Designing a nanobody against a Sulfolobaceae selenoprotein

The surface that the nanobody covered on this Sulfolobaceae selenoprotein comprised two helical stretches and a short loop. One helix and the loop displayed aromatic and acidic side chains, while the other helix mixed aliphatic side chains with charged ones. All structures and outcomes here were computed, and none was checked by experiment.

Target sequence: MHSVKIVYCRPCGYLDRAINLARDILAYFENVEVTLEQGKNGIFDVYLNGELIFSRYQEKRFPEHEEILKQIGKKVIIS

Starting nanobody: QVQLQESGGGLEQPGGSLRLSCATSGVISSIIQEGWYRQAPGKQRELVATFFVFDIEVYADFVEGRFTISRDNAKNTVYLQMNGLRPEDTAVYYCHAKRRDFETGRFSDYWGQGTQVTVSS

Computed backbone of the complex, before any changes:
Amino acid sequence: MHSVKIVYCRPCGYLDRAINLARDILAYFENVEVTLEQGKNGIFDVYLNGELIFSRYQEKRFPEHEEILKQIGKKVIIS
Amino acid sequence: QVQLQESGGGLEQPGGSLRLSCATSGVISSIIQEGWYRQAPGKQRELVATFFVFDIEVYADFVEGRFTISRDNAKNTVYLQMNGLRPEDTAVYYCHAKRRDFETGRFSDYWGQGTQVTVSS
């Protein structure tokens, strides 16, 4: 079982973005759990098994779903 | 629903090459993963190489660049080119497909019957 955590700024209005990303993750991966965690200050971070794989702070943008799904796929399929 | 048929196995010398083929038929829409696993006697089945959606190709670490997965979509066929064969590569090689039914949300795994690859010591 792999875990994905999405930390999203709730007061910024990022909830729908987080939900839509979670939906796509669950659509392609059978053995993945997704946790949504509320945050603030413009955060939009994605963790895979505790490892940060995307940060809006670092990238200065929101993730495309395909790039997140590719990173998850590479880890999930190997294991 | 999905049928997989492997071919191309056989006996080779160390350093030799083989090319495995897997023809896919049946309901092939919504296949999200398609590739190769292997199982040696007394060992667990392990990934060798697979396609996954989004143009992802995944190789196990032990492949070390010796094997290449490819496909011909017109023939619904996936290939495994195996170069630099070693005695440790001796196993039954299985074609595998995973399908996602987006209407029901169900995942299904399909396996071929296997093809024996033997590399002499």
């Amino acid at each position: 079982m792999h875990s994905v955590k999405i930390v999203y700024c709730r007061p910024c209005g990022y909830l729908d973005r987080a939900i839509n990303l979670a939906r796509d993750i669950l659509a392609y991966f059978e053995n993945v759990e997704v946790t949504l965690e509320q945050g603030k200050n413009g955060i939009f971070d994605v963790y895979l098994n505790g490892e940060l794989i995307f940060s809006r702070y670092q990238e200065k943008r929101f993730p495309e779903h395909e790039e997140i799904l590719k990173q998850i796929g590479k880890k999930v399929i190997i294991s | 629903q999905v049928q997989l048929q492997e071919s191309g196995g056989g006996l080779e010398q160390p350093g030799g090459s083989l090319r495995l083929s897997c023809a896919t038929s049946g309901v092939i829409s919504s296949i999200i993963q398609e590739g190769w696993y292997r199982q040696a006697p007394g060992k667990q089945r392990e990934l060798v190489a697979t396609f996954f959606v989004f143009d992802i190709e995944v190789y196990a670490d032990f492949v070390e660049g010796r094997f290449t997965i490819s496909r011909d979509n017109a023939k619904n066929t996936v290939y495994l080119q195996m170069n630099g064969l070693r005695p440790e590569d001796t196993a039954v090689y299985y074609c595998h497909a995973k399908r996602r039914d987006f209407e029901t949300g169900r995942f299904s795994d399909y396996w071929g019957q296997g093809t024996q690859v033997t590399v002499s010591s």

Residues are numbered sequentially along each chain, without an antibody numbering scheme. At the start, the binder's CDR3 loop lay against target residues A27 to E30, while CDR1 and CDR2 reached both target Y28 and the helix spanning E66 to I78. The binder's framework residue L47 rested on target I77 and I78. Each candidate introduced mutations into the running best nanobody and was compared with it.

1. The first candidate carried F52V, K98Q and F107I. Binder F52 had touched target F29, G73 and I77, K98 had formed a salt bridge with target E30, and F107 had covered target Y28, F29 and E30. The combination was predicted to destabilize the complex greatly, and no reliable binding geometry emerged. Removing two rings and a charge pair probably cost too much, though their shares could not be separated.

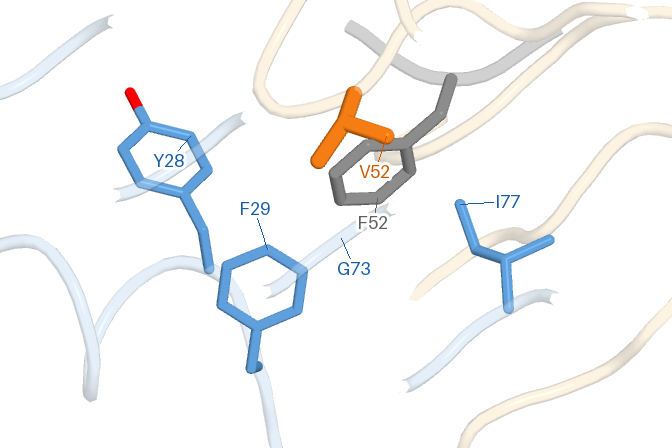
Binder F52V near target Y28, F29, G73 and I77, with the old side chain gray, the new one orange and target residues blue. Here and below, any dashes link polar atoms that lie close in one sampled model; a bond that most other predictions lack is treated as absent in the text.

2. R100V and F107Y altered the arginine that hydrogen-bonded to the target's A27 backbone and the ring lying over target Y28, F29 and E30. Together they were predicted to destabilize the complex. V100 only grazed target A27, whereas Y107 kept the ring's contacts and bonded to the target backbone at L26, A27, F29 and E30. Those bonds may not have repaid burying a hydroxyl and losing the arginine's bond.

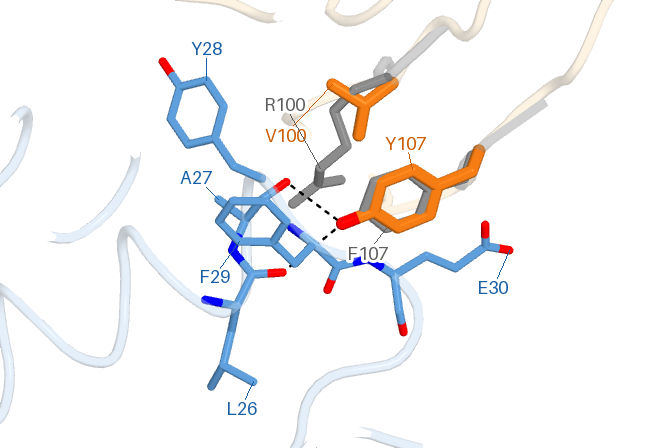
Binder F107Y and R100V beside target residues L26 to E30.

3. F54R, F102L and F107R replaced three phenylalanines that all touched target Y28. F54 had also met target E66, L69 and K70, and F107 target F29 and E30. Severe destabilization was predicted, and the binder could not be placed with confidence. Flexible, charged arginines were plausibly poor substitutes for rings lying flat against the target.

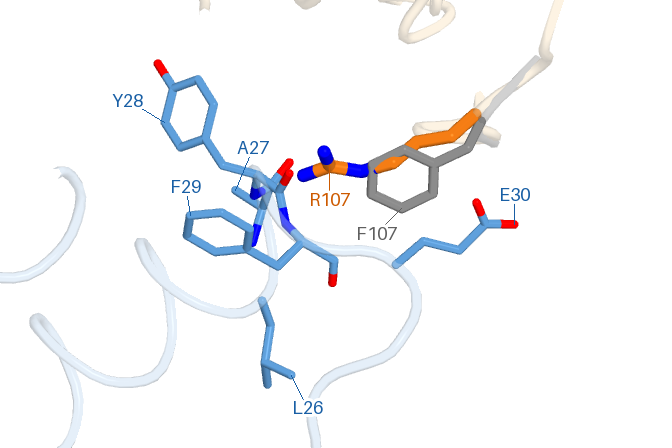
Binder F107R, laid onto the earlier design's pose, with target L26 to E30.

4. The next candidate paired I56W with F107N. I56 had leaned on target K70, and F107 on target Y28, F29 and E30. The pair was predicted to destabilize the complex. W56 spread over target E66, L69 and K70, while N107 hydrogen-bonded to target E30, which lost its salt bridge to binder K98. The missing ring and charge pair may have outweighed the tryptophan's wider reach.

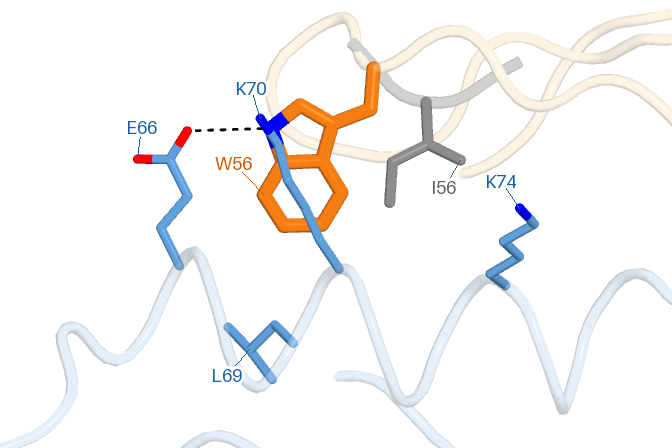
Binder I56W among target E66, L69, K70 and K74.

5. F102Y and F107Y each added a hydroxyl to a ring touching target Y28, with F107 also contacting target F29 and E30. The prediction was a less stable complex. Y102 held no lasting contact, and Y107 bonded to the target backbone at L26, A27 and F29 but stayed packed only against E30. Satisfying the hydroxyl may have drawn the ring away from its aromatic neighbours.

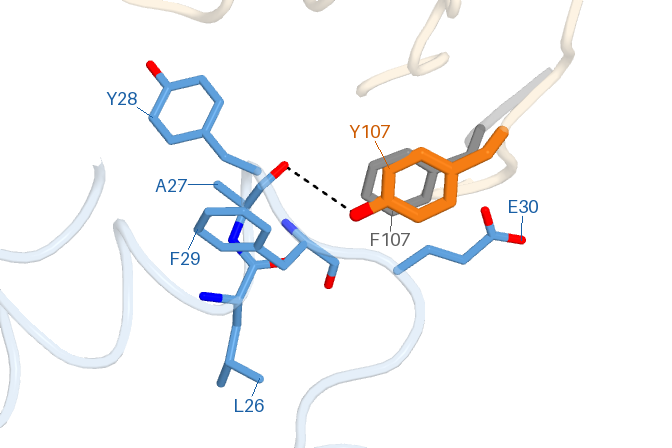
Binder F107Y alongside target L26 to E30.

6. F52I and F54Y changed two CDR2 rings, the first lying on target F29, G73 and I77, the second on target Y28, E66, L69 and K70. This candidate was predicted to stabilize the complex and became the running best. I52 retained target F29 and I77, and Y54 hydrogen-bonded to target D24 while still touching E66 and L69. A tyrosine hydroxyl suits a carboxylate, so that bond probably helped, although neither mutation was tested alone.

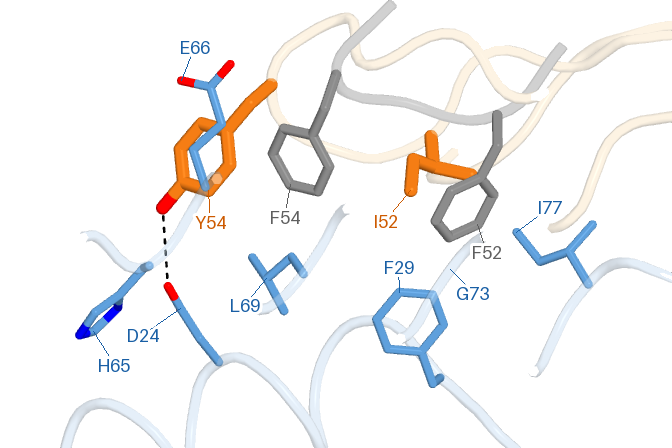
Binder F54Y and F52I with target residues including D24, F29, E66, L69 and I77.

7. I32S, V58T and D109N came together. In the running best, I32 touched target Y28, V58 touched target K74, and D109 sat near the similarly charged target E30. The mutations were predicted to destabilize the complex sharply, leaving its arrangement uncertain. Any relief of charge repulsion was perhaps overwhelmed by making two hydrophobic contacts polar.

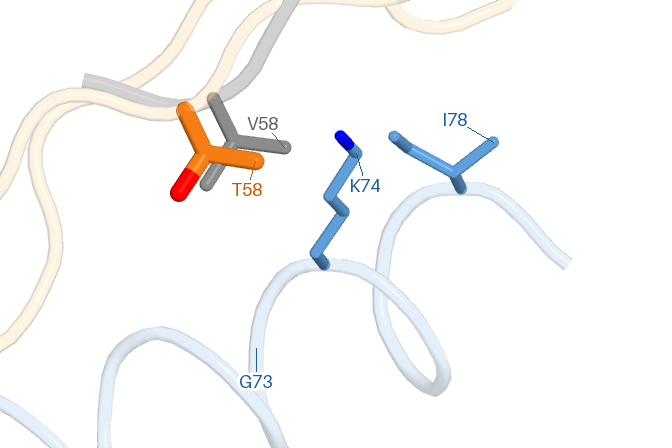
Binder V58T near target G73, K74 and I78.

8. T50D and F107L replaced a threonine resting on target I77 and the ring on target F29 and E30. A large loss of stability was predicted, with no dependable structure to inspect. Aspartate is costly to strip of water beside an isoleucine, and leucine lacks a flat aromatic face, so either could have contributed.

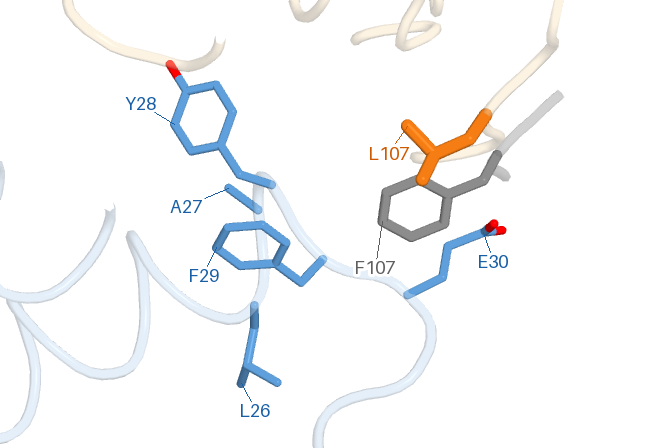
Binder F107L next to target L26 to E30.

9. In CDR1, I32F and Q33M changed the residues contacting target Y28 and I77, respectively. They were predicted to destabilize the complex. Both new side chains kept those partners, but binder V53 lost target L69, and binder F107 exchanged target F29 for Y28. The added bulk may have nudged the other loops out of place.

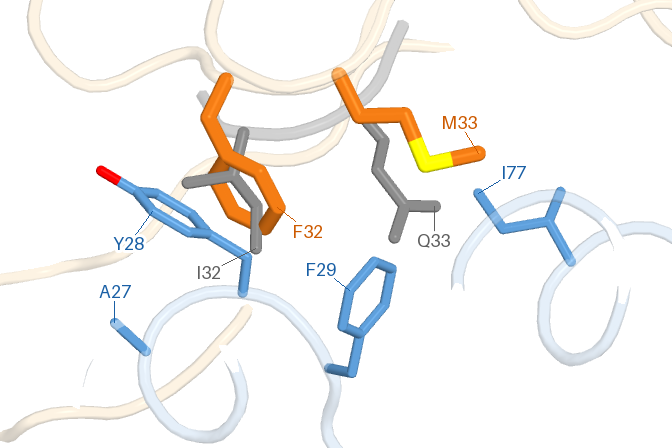
Binder Q33M and I32F with target A27, Y28, F29 and I77.

10. V58T and F107D altered the valine against target K74 and the phenylalanine against target F29 and E30. The complex was predicted to be strongly destabilized, and its contacts could not be assigned reliably. Aspartate would both remove the ring and bring negative charge toward target E30, a likely penalty that was not isolated from V58T.

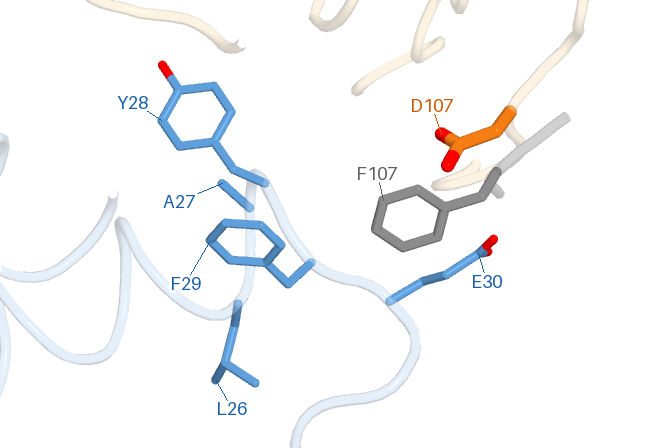
Binder F107D beside target L26 to E30.

11. Another candidate joined F107D to I56D, where the old residues had touched target F29 and E30, and target E66 and K70, respectively. It was predicted to destabilize the complex greatly and gave no trustworthy placement. Each aspartate replaced a hydrophobic group beside a target glutamate, suggesting repulsion on top of lost packing.

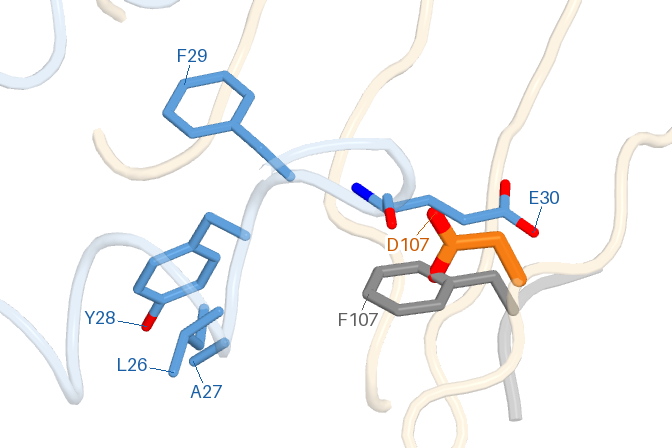
Binder F107D, superimposed on the earlier design's pose, with target L26 to E30.

12. I52L and V58L exchanged aliphatic side chains, with I52 previously on target F29 and I77 and V58 on target K74. Stabilization of the complex was predicted, and both mutations entered the running best. L52 kept the same partners, while L58 lay across target K70, G73 and I77. Glycine leaves a hollow on a helix surface, which the longer leucine plausibly filled, though position 52 may also have contributed.

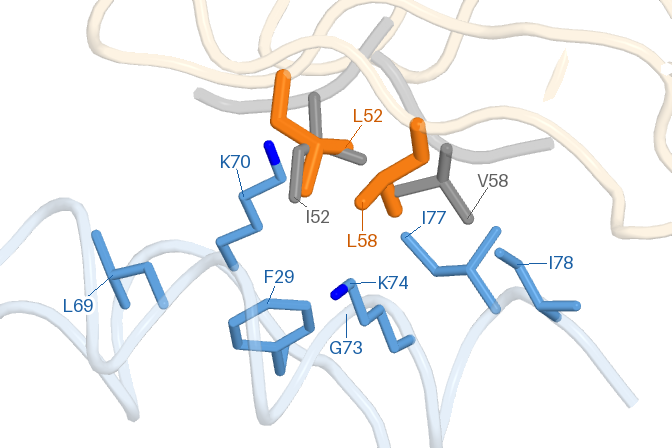
Binder V58L and I52L with target residues including F29, K70, G73, K74 and I77.

13. I32T, L58Q and R100K spanned all three CDRs. I32 had touched target Y28, L58 had covered target K70, G73 and I77, and R100 had bonded to the target backbone at L26 and A27. The set was predicted to destabilize the complex severely. T32 stayed on target Y28, Q58 bonded to the target backbone at K70 and K74, and K100 kept only the bond to target L26. Helical backbone groups are usually already bonded, so glutamine probably gained little for the hydrophobic surface surrendered.

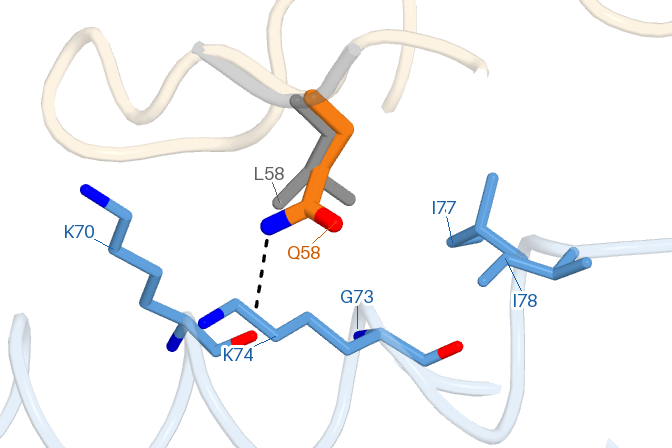
Binder L58Q against target K70, G73, K74, I77 and I78.

14. Q33F, I56Y and Y59F followed. Binder Q33 and Y59 had only brushed target I77 and I78, respectively, while I56 sat on target E66, L69 and K70. A far less stable complex was predicted. F33 reached target F29 and I77, Y56 moved to target K70 and K74, bonding to the latter, and F59 remained peripheral. Binder L52 lost target F29 and binder L47 lost target I78, suggesting that the new rings disturbed existing packing.

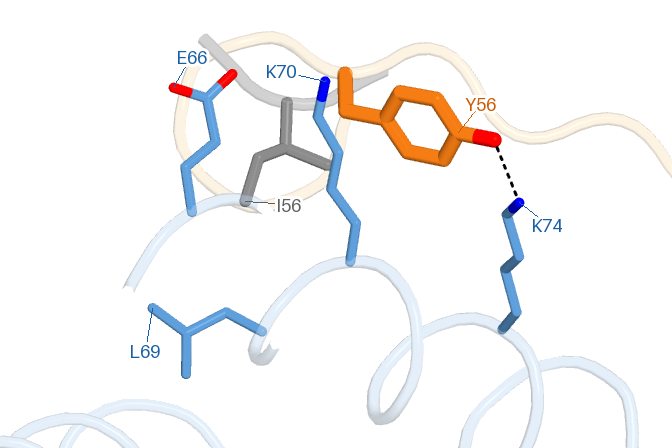
Binder I56Y near target E66, L69, K70 and K74.

15. L58R and R100K replaced the leucine over target K70, G73 and I77 and the arginine bonded to the target's L26 and A27 backbone. These were predicted to destabilize the complex by a wide margin. R58 bonded to the target backbone at G73 and K74 but left I77, and K100 kept the bond to target A27. A positive charge near the target's lysines seemed a poor replacement for leucine, although R100K could have shared responsibility.

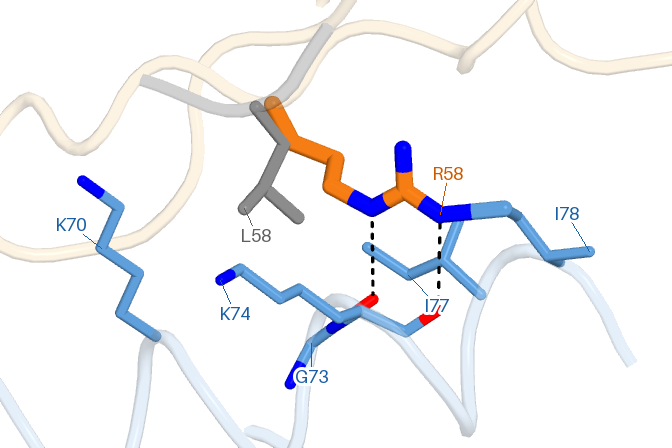
Binder L58R with target K70, G73, K74, I77 and I78.

16. Y54R and I56F changed two residues lying on target E66 and L69, with Y54 also bonded to target D24 and I56 touching target K70. Heavy destabilization was predicted. R54 scarcely reached target Y28, F56 merely skimmed target E66, and binder R100 lost its backbone bonds. Despite the acidic residues nearby, arginine formed no salt bridge, and this part of CDR2 apparently lost its seating.

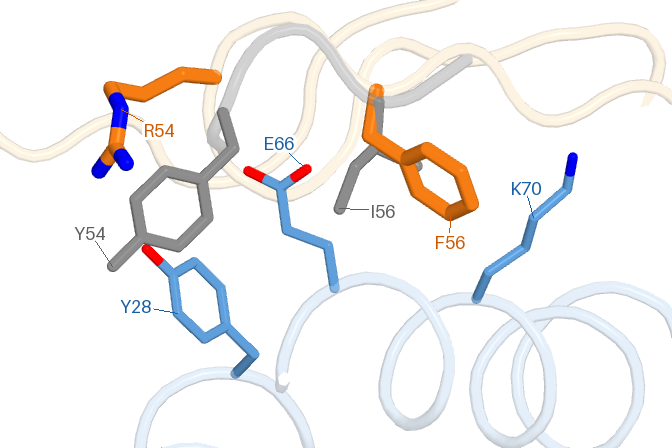
Binder Y54R and I56F with target Y28, E66 and K70, the old binder laid onto the new pose.

17. L52I, V53P and R100N were combined. L52 had contacted target F29 and I77, V53 target Y28, and R100 the target backbone at L26 and A27. The trio was predicted to stabilize the complex and was carried forward as the running best. I52 kept target F29, P53 kept target Y28, N100 bonded to the target's A27 backbone, and binder Y54 gained target H65. Proline may have stiffened CDR2 in a suitable shape, but no single mutation could be credited.

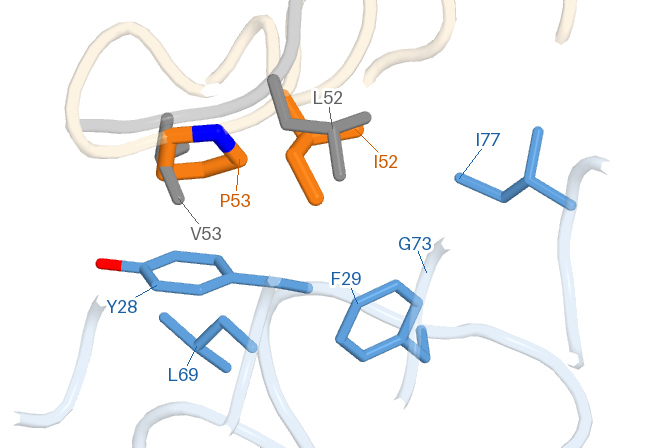
Binder L52I and V53P among target Y28, F29, L69, G73 and I77.

18. P53R and I56L replaced the proline on target Y28 and the isoleucine on target E66, L69 and K70. They were predicted to destabilize the complex greatly. R53 kept target Y28 and formed a salt bridge with E66, and L56 retained target L69 and K70. However, binder Y54 lost its bond to target D24 and its contact with H65, so the new charge pair may have come at the tyrosine's expense.

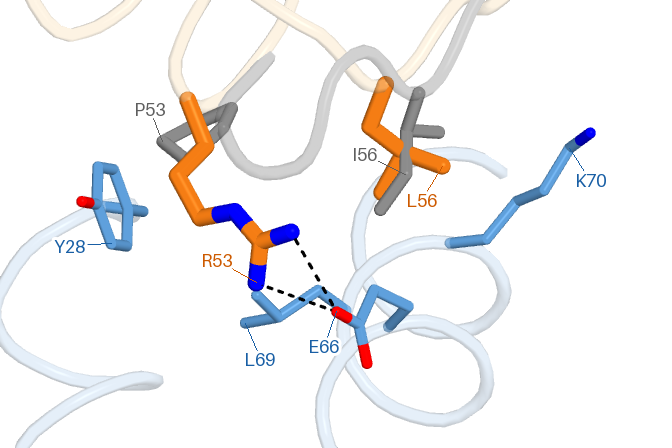
Binder I56L and P53R beside target Y28, E66, L69 and K70.

19. Q33V and I56W altered the glutamine touching target I77 and the isoleucine spanning target E66, L69 and K70. The predicted result was a strongly destabilized complex. V33 made no persistent contact, W56 touched only target K70, and binder L47, I52 and Y54 lost target I78, F29 and H65, respectively. A shorter side chain at one site and a bulkier one at the other probably upset the overall fit.

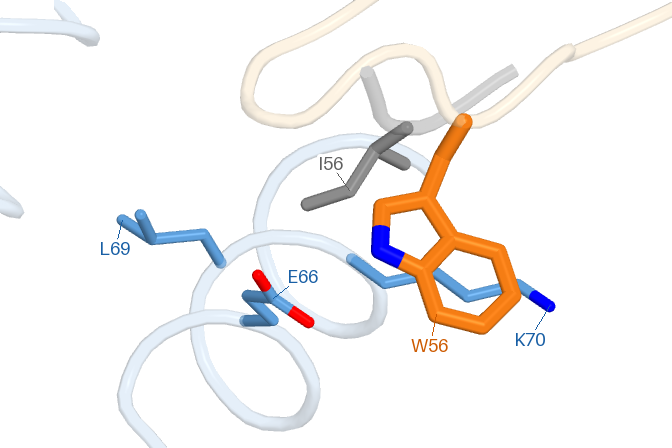
Binder I56W with target E66, L69 and K70.

The best design overall was candidate 17, which differed from the start by F52I, V53P, F54Y, V58L and R100N. It was predicted to form a far more stable complex than the starting nanobody, with a confidently modelled interface.

Final nanobody: QVQLQESGGGLEQPGGSLRLSCATSGVISSIIQEGWYRQAPGKQRELVATFIPYDIELYADFVEGRFTISRDNAKNTVYLQMNGLRPEDTAVYYCHAKRNDFETGRFSDYWGQGTQVTVSS

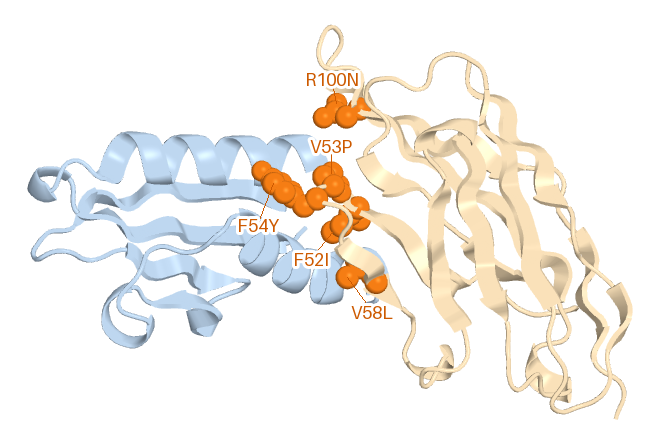
The whole final complex, with the target pale blue, the binder pale orange and side chains that differ from the start as orange spheres.

The predictions favored compact hydrophobic side chains through CDR2: binder I52 on target F29, P53 on target Y28, I56 on target E66, L69 and K70, and L58 over target G73, I77 and I78. Binder I32 added contact with target Y28, while binder Q33 and L47 met target I77. Rings were favored at binder position 54, where tyrosine combined packing with a bond to target D24, and at 107, where phenylalanine covered target F29 and E30. Binder K98 supplied a salt bridge to target E30, and N100 a hydrogen bond to the target's A27 backbone.

The predictions disfavored every candidate that replaced binder F107, I56 or I32, made position 58 polar or charged, or put arginine at 53 or 54. Because mutations always came in groups, these preferences remained inferences. Overall, the predictions favored adding polar bonds where hydrophobic packing survived, and avoiding those gained by giving it up.